# An antibody Fv against an archaeal PRC-barrel protein

The starting design is an antibody Fv that sits across the strands and loops of an archaeal PRC-barrel domain-containing protein. The structures are models, so every effect on binding is a prediction and not a measurement.

Target sequence: MTDMRSDELRSRPVILPDGRVLGMVHDAIVDVESTSITHLFVTSPPPQIVEDSIHIAIPWRWVRSIGDVVVLRWFPQTPIPKSR

Starting design: VH: QVQLQQSGPELVRPGVSVKISCKGSGHTFTDYTMHWVRQSHVKSLEWIGVIYPFDGVANYNQRFKGKATMTVDKSSSTAYLELARLTSEDSAIYYCSRSRILAIGQLDYWGQGTTLTVSS VL: DIMLTQSPLSLPVSLGDQASISCRSSQGYSAELSSLLMEWYLQKPGQSPKLLIYKASSRASGVPDRFSGSGSGTDFILKISRVEAEDLGVYYCFQGSPTSSTFGGGTKLEIK

Structure prediction before any mutation:
């Protein structure tokens, strides 16, 4: 998995553990030292999942599997809140 | 009301370690990430790293690997920054700051800062 | 590492003036992503930094509309349309990722 080129992930849907679609992979962050993907950027996620549709960086360690879609092993059960 | 309350000033000798605390209140600790930033006259603001209280994993700025260790105690809603083998170059004000979990940057609340003075 | 270069380092103004502060990034991200990751912070004397602008141009909660951010790619600008006394302090640009984030060197906005 960590040998996959970052552009190969672009535009794959990201699927939450409960089956909801979080959005599409916009880009990946690669650590220069290890040349491994560390995070996936998702832009404009649904506001029902992420308040104000802010852009998010999903830690690679939260990815369960990668195929035609990216499936997450974990995601917060409530909307990611804005400041109180 | 969101607050990040940091531990008090430290005056220490070179070569020792110090541990600074940052207690969050007014928000769910695990819904946010904690960042550490230091400020000196020489380097201005430097980002040290981020820790995810949810799973305790930290990402460090390369410059601070081996110098800084970030930890959290979820039960007390407290983040810690430990600095090892202190030199005078580590003298600075150290801030904790939070962002929403998974957000990129957007450091919306900051602690009051902890002044560290490393004096021979 | 991305380097952020701010200019000017010191910006003396009279109250009511317009002020412009520039931030240039060394590179590292696509032009679109670079803007998404660009932020501005203000540190007033004796205070902790506070978020002013995120995503290059979005004002944080409670930030007056006299503050505006713009730019794309590697060049970003913060403008203050009419400087007030409470706007004095040091302005920092900020950009990065969860593994590598950088502040600019700061621009001190001060009275002439």

Numbering is sequential along each chain. Antibody residues are marked heavy or light, and all others belong to the target.

CDR-H3 lies against a largely hydrophobic surface that includes Ile56, Trp62 and Ile80. CDR-H2 meets His39 and Arg61, while CDR-L1 covers Phe41 and His55. Each variant is built on and compared with the template, the best design so far.

## CDR-H3 and the Phe41 face

What happens with heavy T28Q and L102E? Heavy Thr28 has no steady contact, whereas heavy Leu102 nestles among Ile56, Pro59, Trp62, Phe75 and Ile80 and shares a backbone hydrogen bond with Ala57. The variant ranks far worse. It cannot be placed reliably on the target, so its contacts are unknown, but burying a charge in that hydrophobic site is a likely cost.

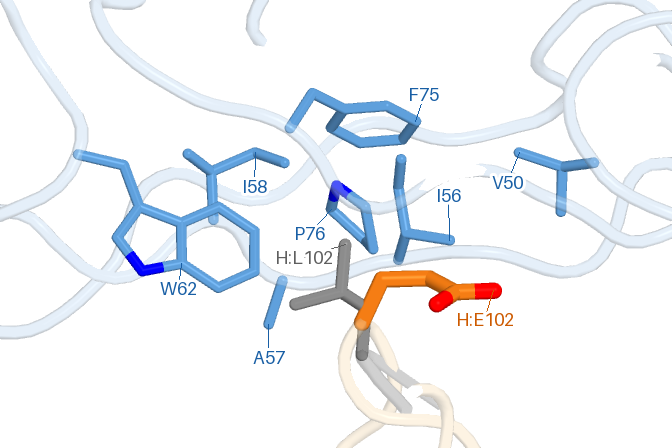
Heavy L102E near Ile56, Trp62 and Phe75, with the old side chain gray, the new one orange and target residues blue. Dashes in these pictures mark polar contacts in a single prediction; only those that persist from model to model count as bonds in the text.

How do light S30R and L33F fare? Light Ser30 makes no lasting contact, and light Leu33 rests on Phe41. Predicted affinity rises, and both mutations enter the template. Light Arg30 forms a salt bridge with Asp27, despite the like charge of nearby Arg10, and light Phe33 meets Phe41. The charge pair, the aromatic contact or both may help.

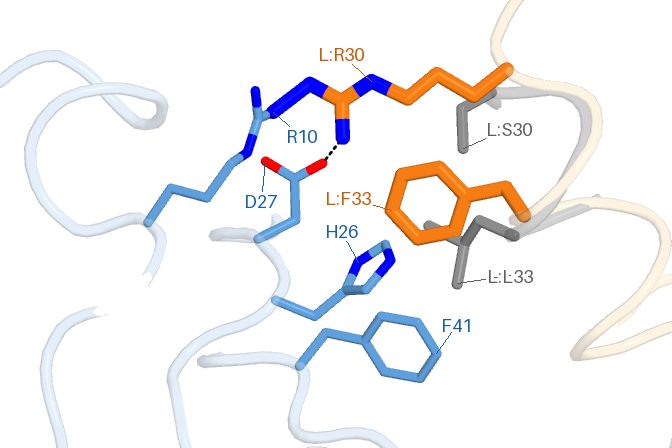
Light L33F and S30R beside Arg10, His26, Asp27 and Phe41.

What about heavy V57F with light F33L? Heavy Val57 touches Arg61, and light Phe33 touches Phe41. The pair is computed to be unfavorable. Both replacements keep those partners, but heavy Ile101 loses Trp62. Added bulk in CDR-H2 or the missing ring at Phe41 could be responsible.

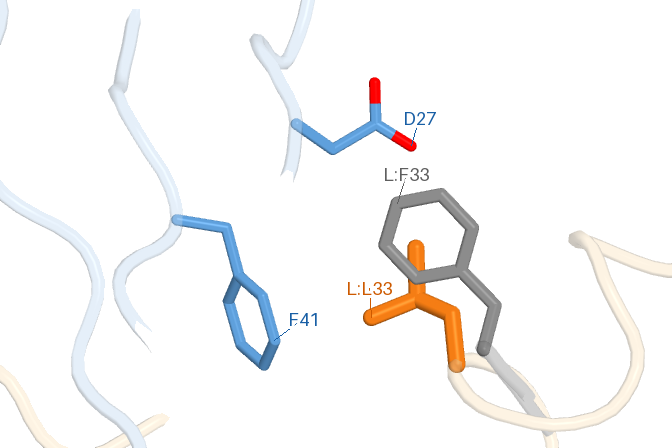
Light F33L beside Asp27 and Phe41.

## Around Trp62, Trp74 and Ile80

What follows from heavy F54V and light G96A? Heavy Phe54 leans on Trp74, while light Gly96 has no steady partner. This variant ranks better and becomes the template. Heavy Val54 still touches Trp74 and light Ala96 adds no contact, so the contacts do not explain the gain.

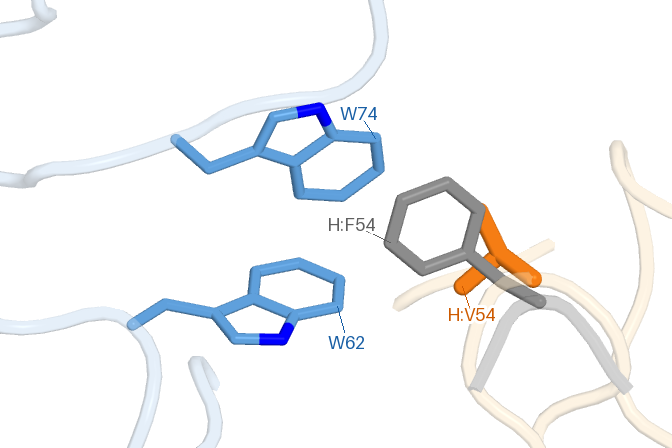
Heavy F54V beside Trp62 and Trp74.

How does heavy R100Y perform alongside light F33L? Heavy Arg100 hydrogen-bonds to the backbone of Glu51, Ile80 and Pro81 and also touches Ile54 and Lys82; light Phe33 covers Phe41. The result is expected to be a weaker binder. Heavy Tyr100 retains contact with Ile54 and Ile80 but none of those bonds, and light Leu33 only grazes the target. Either loss could outweigh a new hydrogen bond from light Thr99 to the target's Asp31.

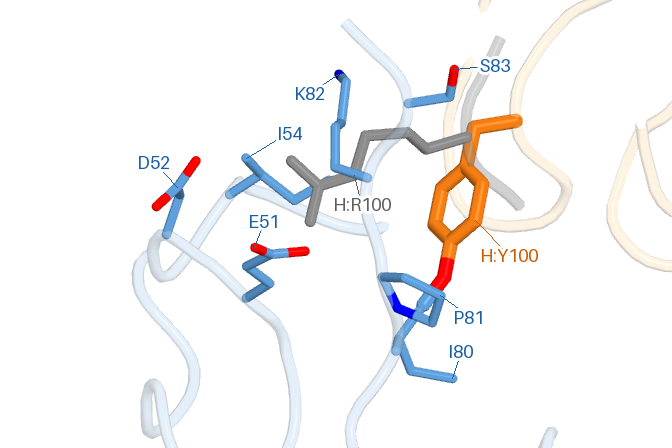
Heavy R100Y among Glu51, Ile54, Ile80 and Pro81.

What comes of combining heavy Y32D and L102Q with light L36V and K55F? Heavy Tyr32 touches Pro81, heavy Leu102 fills its hydrophobic site, light Leu36 meets Phe41 and His55, and light Lys55 brushes His55. Predicted affinity falls sharply. Light Val36 keeps its partners and light Phe55 engages Ile54 and His55, but heavy Asp32 loses contact and heavy Gln102 gives up Trp62, Ile80 and the Ala57 bond. Polarity at heavy position 102 is again a suspect, though it is not isolated.

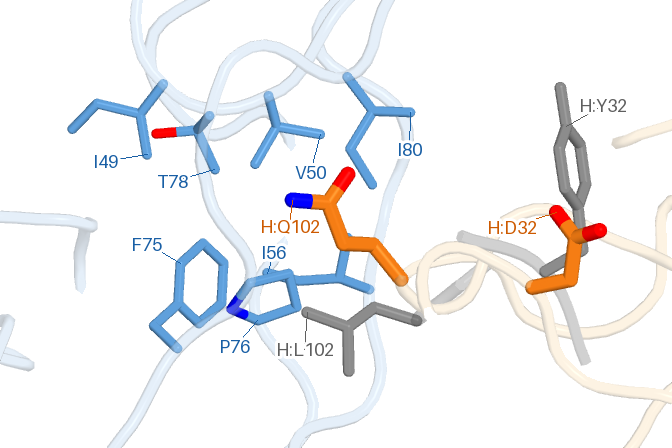
Heavy L102Q and Y32D with Ile56, Phe75, Pro76 and Ile80.

Where do heavy D55W and Q106I lead? Heavy Asp55 makes a salt bridge with Arg61 and a hydrogen bond with Trp62, while heavy Gln106 skims Ile54. The change is computed to be strongly unfavorable. Heavy Trp55 lies against Pro59, Arg61 and Trp62, and heavy Ile106 against Ile54. This added packing apparently cannot replace the polar interactions.

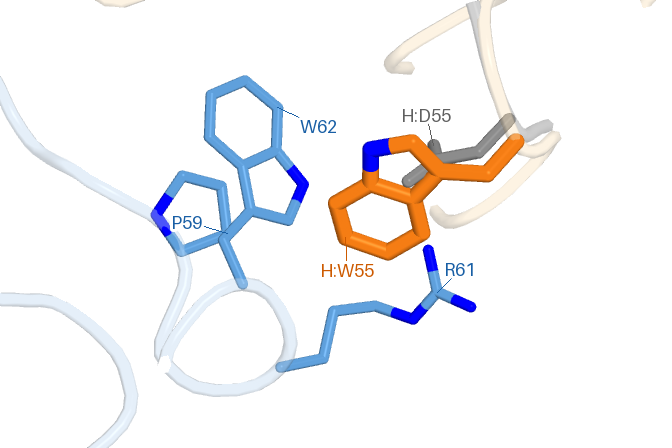
Heavy D55W beside Pro59, Arg61 and Trp62.

What if heavy V54F and light R30S restore two starting residues? Heavy Val54 contacts Trp74, and light Arg30 pairs with Asp27 near Arg10. The reversal is expected to reduce affinity. Heavy Phe54 keeps Trp74, but light Ser30 has no steady partner and heavy Ile101 loses Pro76. The missing salt bridge is one plausible cause, although either mutation could contribute.

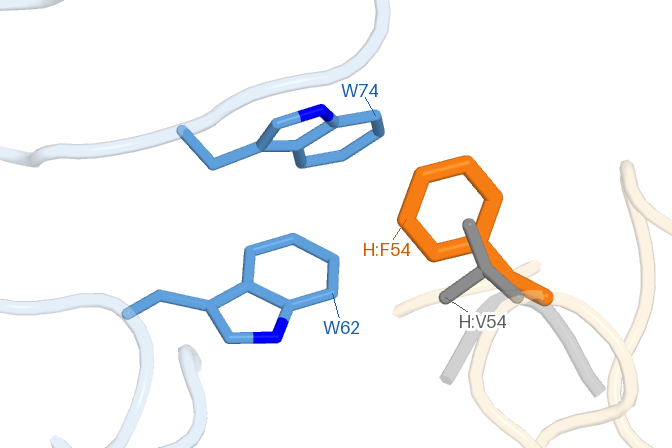
Heavy V54F next to Trp62 and Trp74.

## The target's C-terminal stretch

How do heavy G26E and I101L work with light L36V and M38S? Heavy Ile101 touches Trp62, Pro76 and Ile80, and light Leu36 touches Phe41 and His55. Neither heavy Gly26 nor light Met38 makes steady contact. The variant is expected to be a stronger binder, and all four mutations carry forward.

Heavy Leu101 keeps only Pro76, while contacts at the other three positions are unchanged. Elsewhere, heavy Arg100 and heavy Asp108 lose some packing, but heavy Tyr32 gains Ser83 and joins heavy Arg98 in new hydrogen bonds to the Arg84 backbone. This hold on the tail may explain the gain, though no single mutation can be credited.

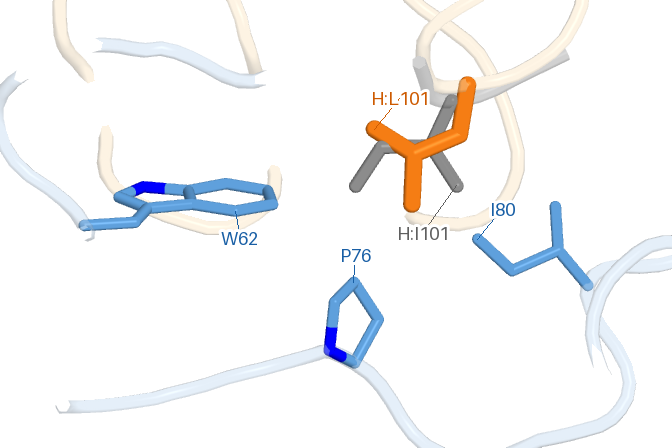
Heavy I101L among Trp62, Pro76 and Ile80.

What is the effect of heavy Y32L and R98G? Both original residues contact Ser83 and hydrogen-bond to the Arg84 backbone. Predicted affinity falls steeply. Heavy Leu32 scarcely reaches Ser83, heavy Gly98 has no steady contact, and heavy Asp108 loses its Ser83 bond. Heavy Tyr109 picks up Ser83 and Arg84, which seems a poor substitute for the original network.

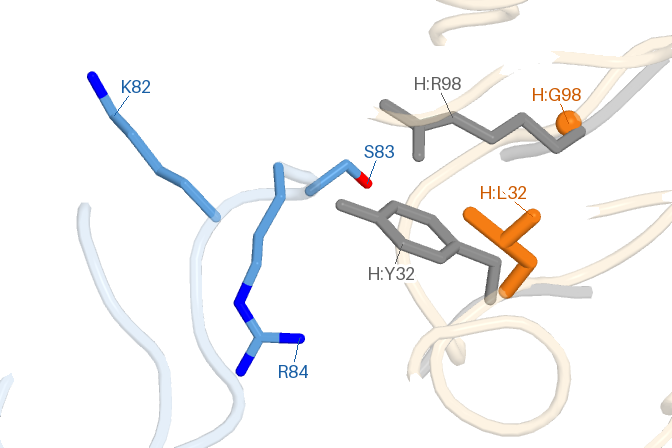
Heavy Y32L and R98G beside Lys82, Ser83 and Arg84.

## CDR-H2 and the central strands

How does the interface respond to heavy Y52S and A103L? Heavy Tyr52 hydrogen-bonds to His39 and rests on Pro59, while heavy Ala103 grazes Ile54 and His55. This pairing ranks much worse. Heavy Ser52 merely brushes Arg61, and heavy Leu103 reaches Ile54 and Ser83 as heavy Tyr32 loses the tail. Serine is probably too short for His39, and leucine may crowd the tail.

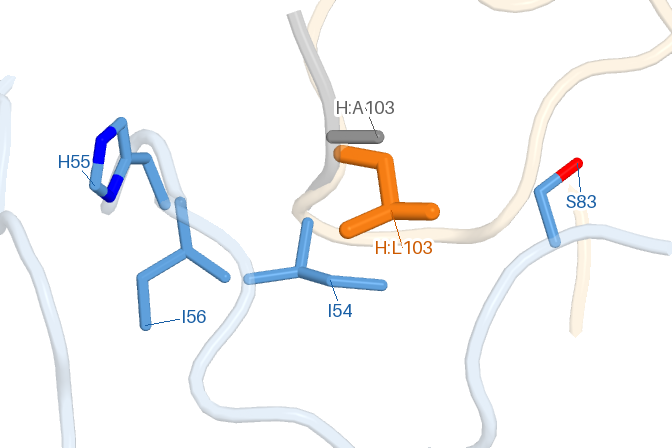
Heavy A103L with Ile54, His55, Ile56 and Ser83.

What do heavy Y32A and D55Y do together? Heavy Tyr32 holds Ser83 and Arg84, and heavy Asp55 bonds with Arg61 and Trp62. A far weaker binder is expected. The model settles on no dependable arrangement, but removing polar anchors at two separate sites is a plausible cause.

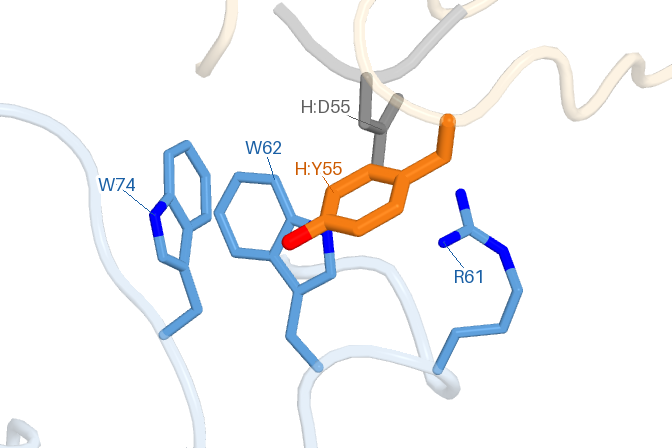
Heavy D55Y near Arg61, Trp62 and Trp74.

How does heavy A103L fare with heavy N59F? Heavy Ala103 lightly touches Ile54 and His55, and heavy Asn59 hydrogen-bonds to His39. The variant ranks worse. The Fv shifts, with heavy Phe59 against Thr38 and His39 and heavy Leu103 against Ile80, Lys82 and Ser83. Heavy Tyr32 again loses the tail, suggesting that leucine competes for that space, though the lost His39 bond may also matter.

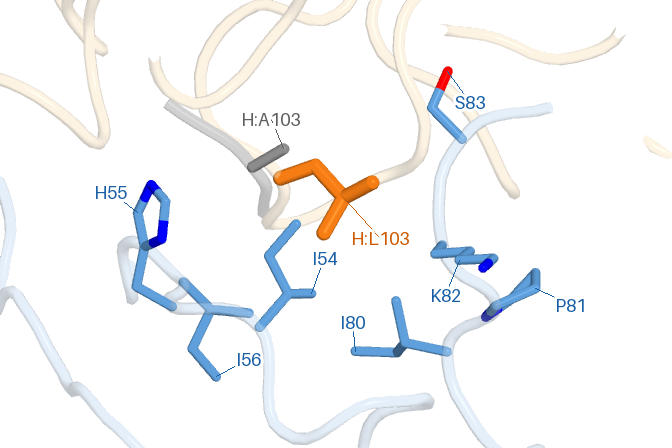
Heavy A103L with Ile54, His55, Ile80, Lys82 and Ser83.

What results from heavy Y52T, R98H, I104F and D108N? Heavy Tyr52 engages His39 and Pro59, heavy Arg98 bonds to Ser83 and Arg84, and heavy Asp108 bonds to Ser83. Heavy Ile104 touches Phe41, Ile56 and Ala57. The set is expected to reduce affinity greatly. Heavy Phe104 adds Ile29 and heavy Asn108 keeps its bond, but heavy Thr52 and heavy His98 lose steady contact, making them the likelier causes.

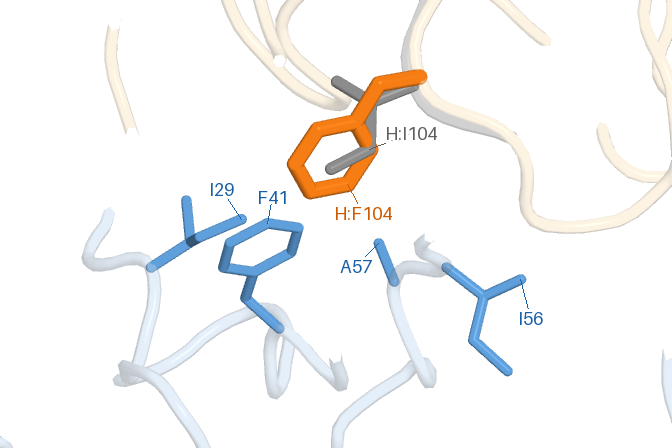
Heavy I104F among Ile29, Phe41, Ile56 and Ala57.

What changes with heavy V54F and light E32D? Heavy Val54 sits against Trp62 and Trp74, and light Glu32 just reaches His26. Predicted affinity falls. Heavy Phe54 keeps both tryptophans and adds Pro76, which heavy Leu101 loses. Light Asp32 has no steady contact, and light Val36 loses Phe41. The larger ring may displace a neighbor, although the light-chain mutation could contribute.

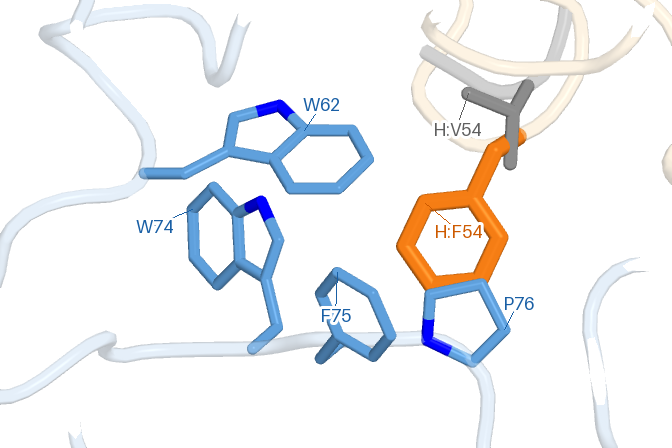
Heavy V54F with Trp62, Trp74, Phe75 and Pro76.

## What the target wants

The best design carries heavy G26E, F54V and I101L with light S30R, L33F, L36V, M38S and G96A. It ranks far better than the start, and its interface is predicted with confidence.

Final design: VH: QVQLQQSGPELVRPGVSVKISCKGSEHTFTDYTMHWVRQSHVKSLEWIGVIYPVDGVANYNQRFKGKATMTVDKSSSTAYLELARLTSEDSAIYYCSRSRLLAIGQLDYWGQGTTLTVSS VL: DIMLTQSPLSLPVSLGDQASISCRSSQGYRAEFSSVLSEWYLQKPGQSPKLLIYKASSRASGVPDRFSGSGSGTDFILKISRVEAEDLGVYYCFQASPTSSTFGGGTKLEIK

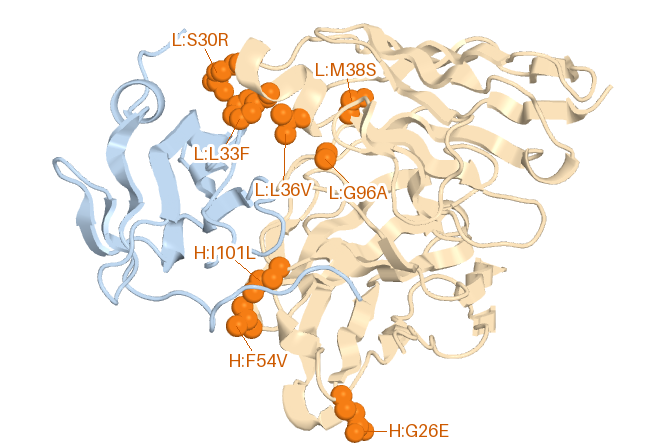
The final complex, with the target pale blue, the binder pale orange and side chains that differ from the start as orange spheres.

Every variant combines mutations, so preferences at single positions are inferences. The predictions favor a hydrophobic center, with heavy Leu102 among Ile56, Trp62 and Phe75 and heavy Ile104 beside Phe41. Around it they favor specific polar partners: heavy Asp55 for Arg61, heavy Tyr52 and heavy Asn59 for His39, heavy Arg100 for exposed loop backbone, and heavy Tyr32 and heavy Arg98 for the tail.

At the edges, they lean toward an aromatic ring at light position 33 and a compact valine at heavy position 54. Light Arg30 is less certain, because its Asp27 salt bridge is absent from the final model.

The predictions argue against a polar or charged side chain at heavy position 102, added bulk at heavy position 103, and trading hydrogen bonds or salt bridges for more hydrophobic contact.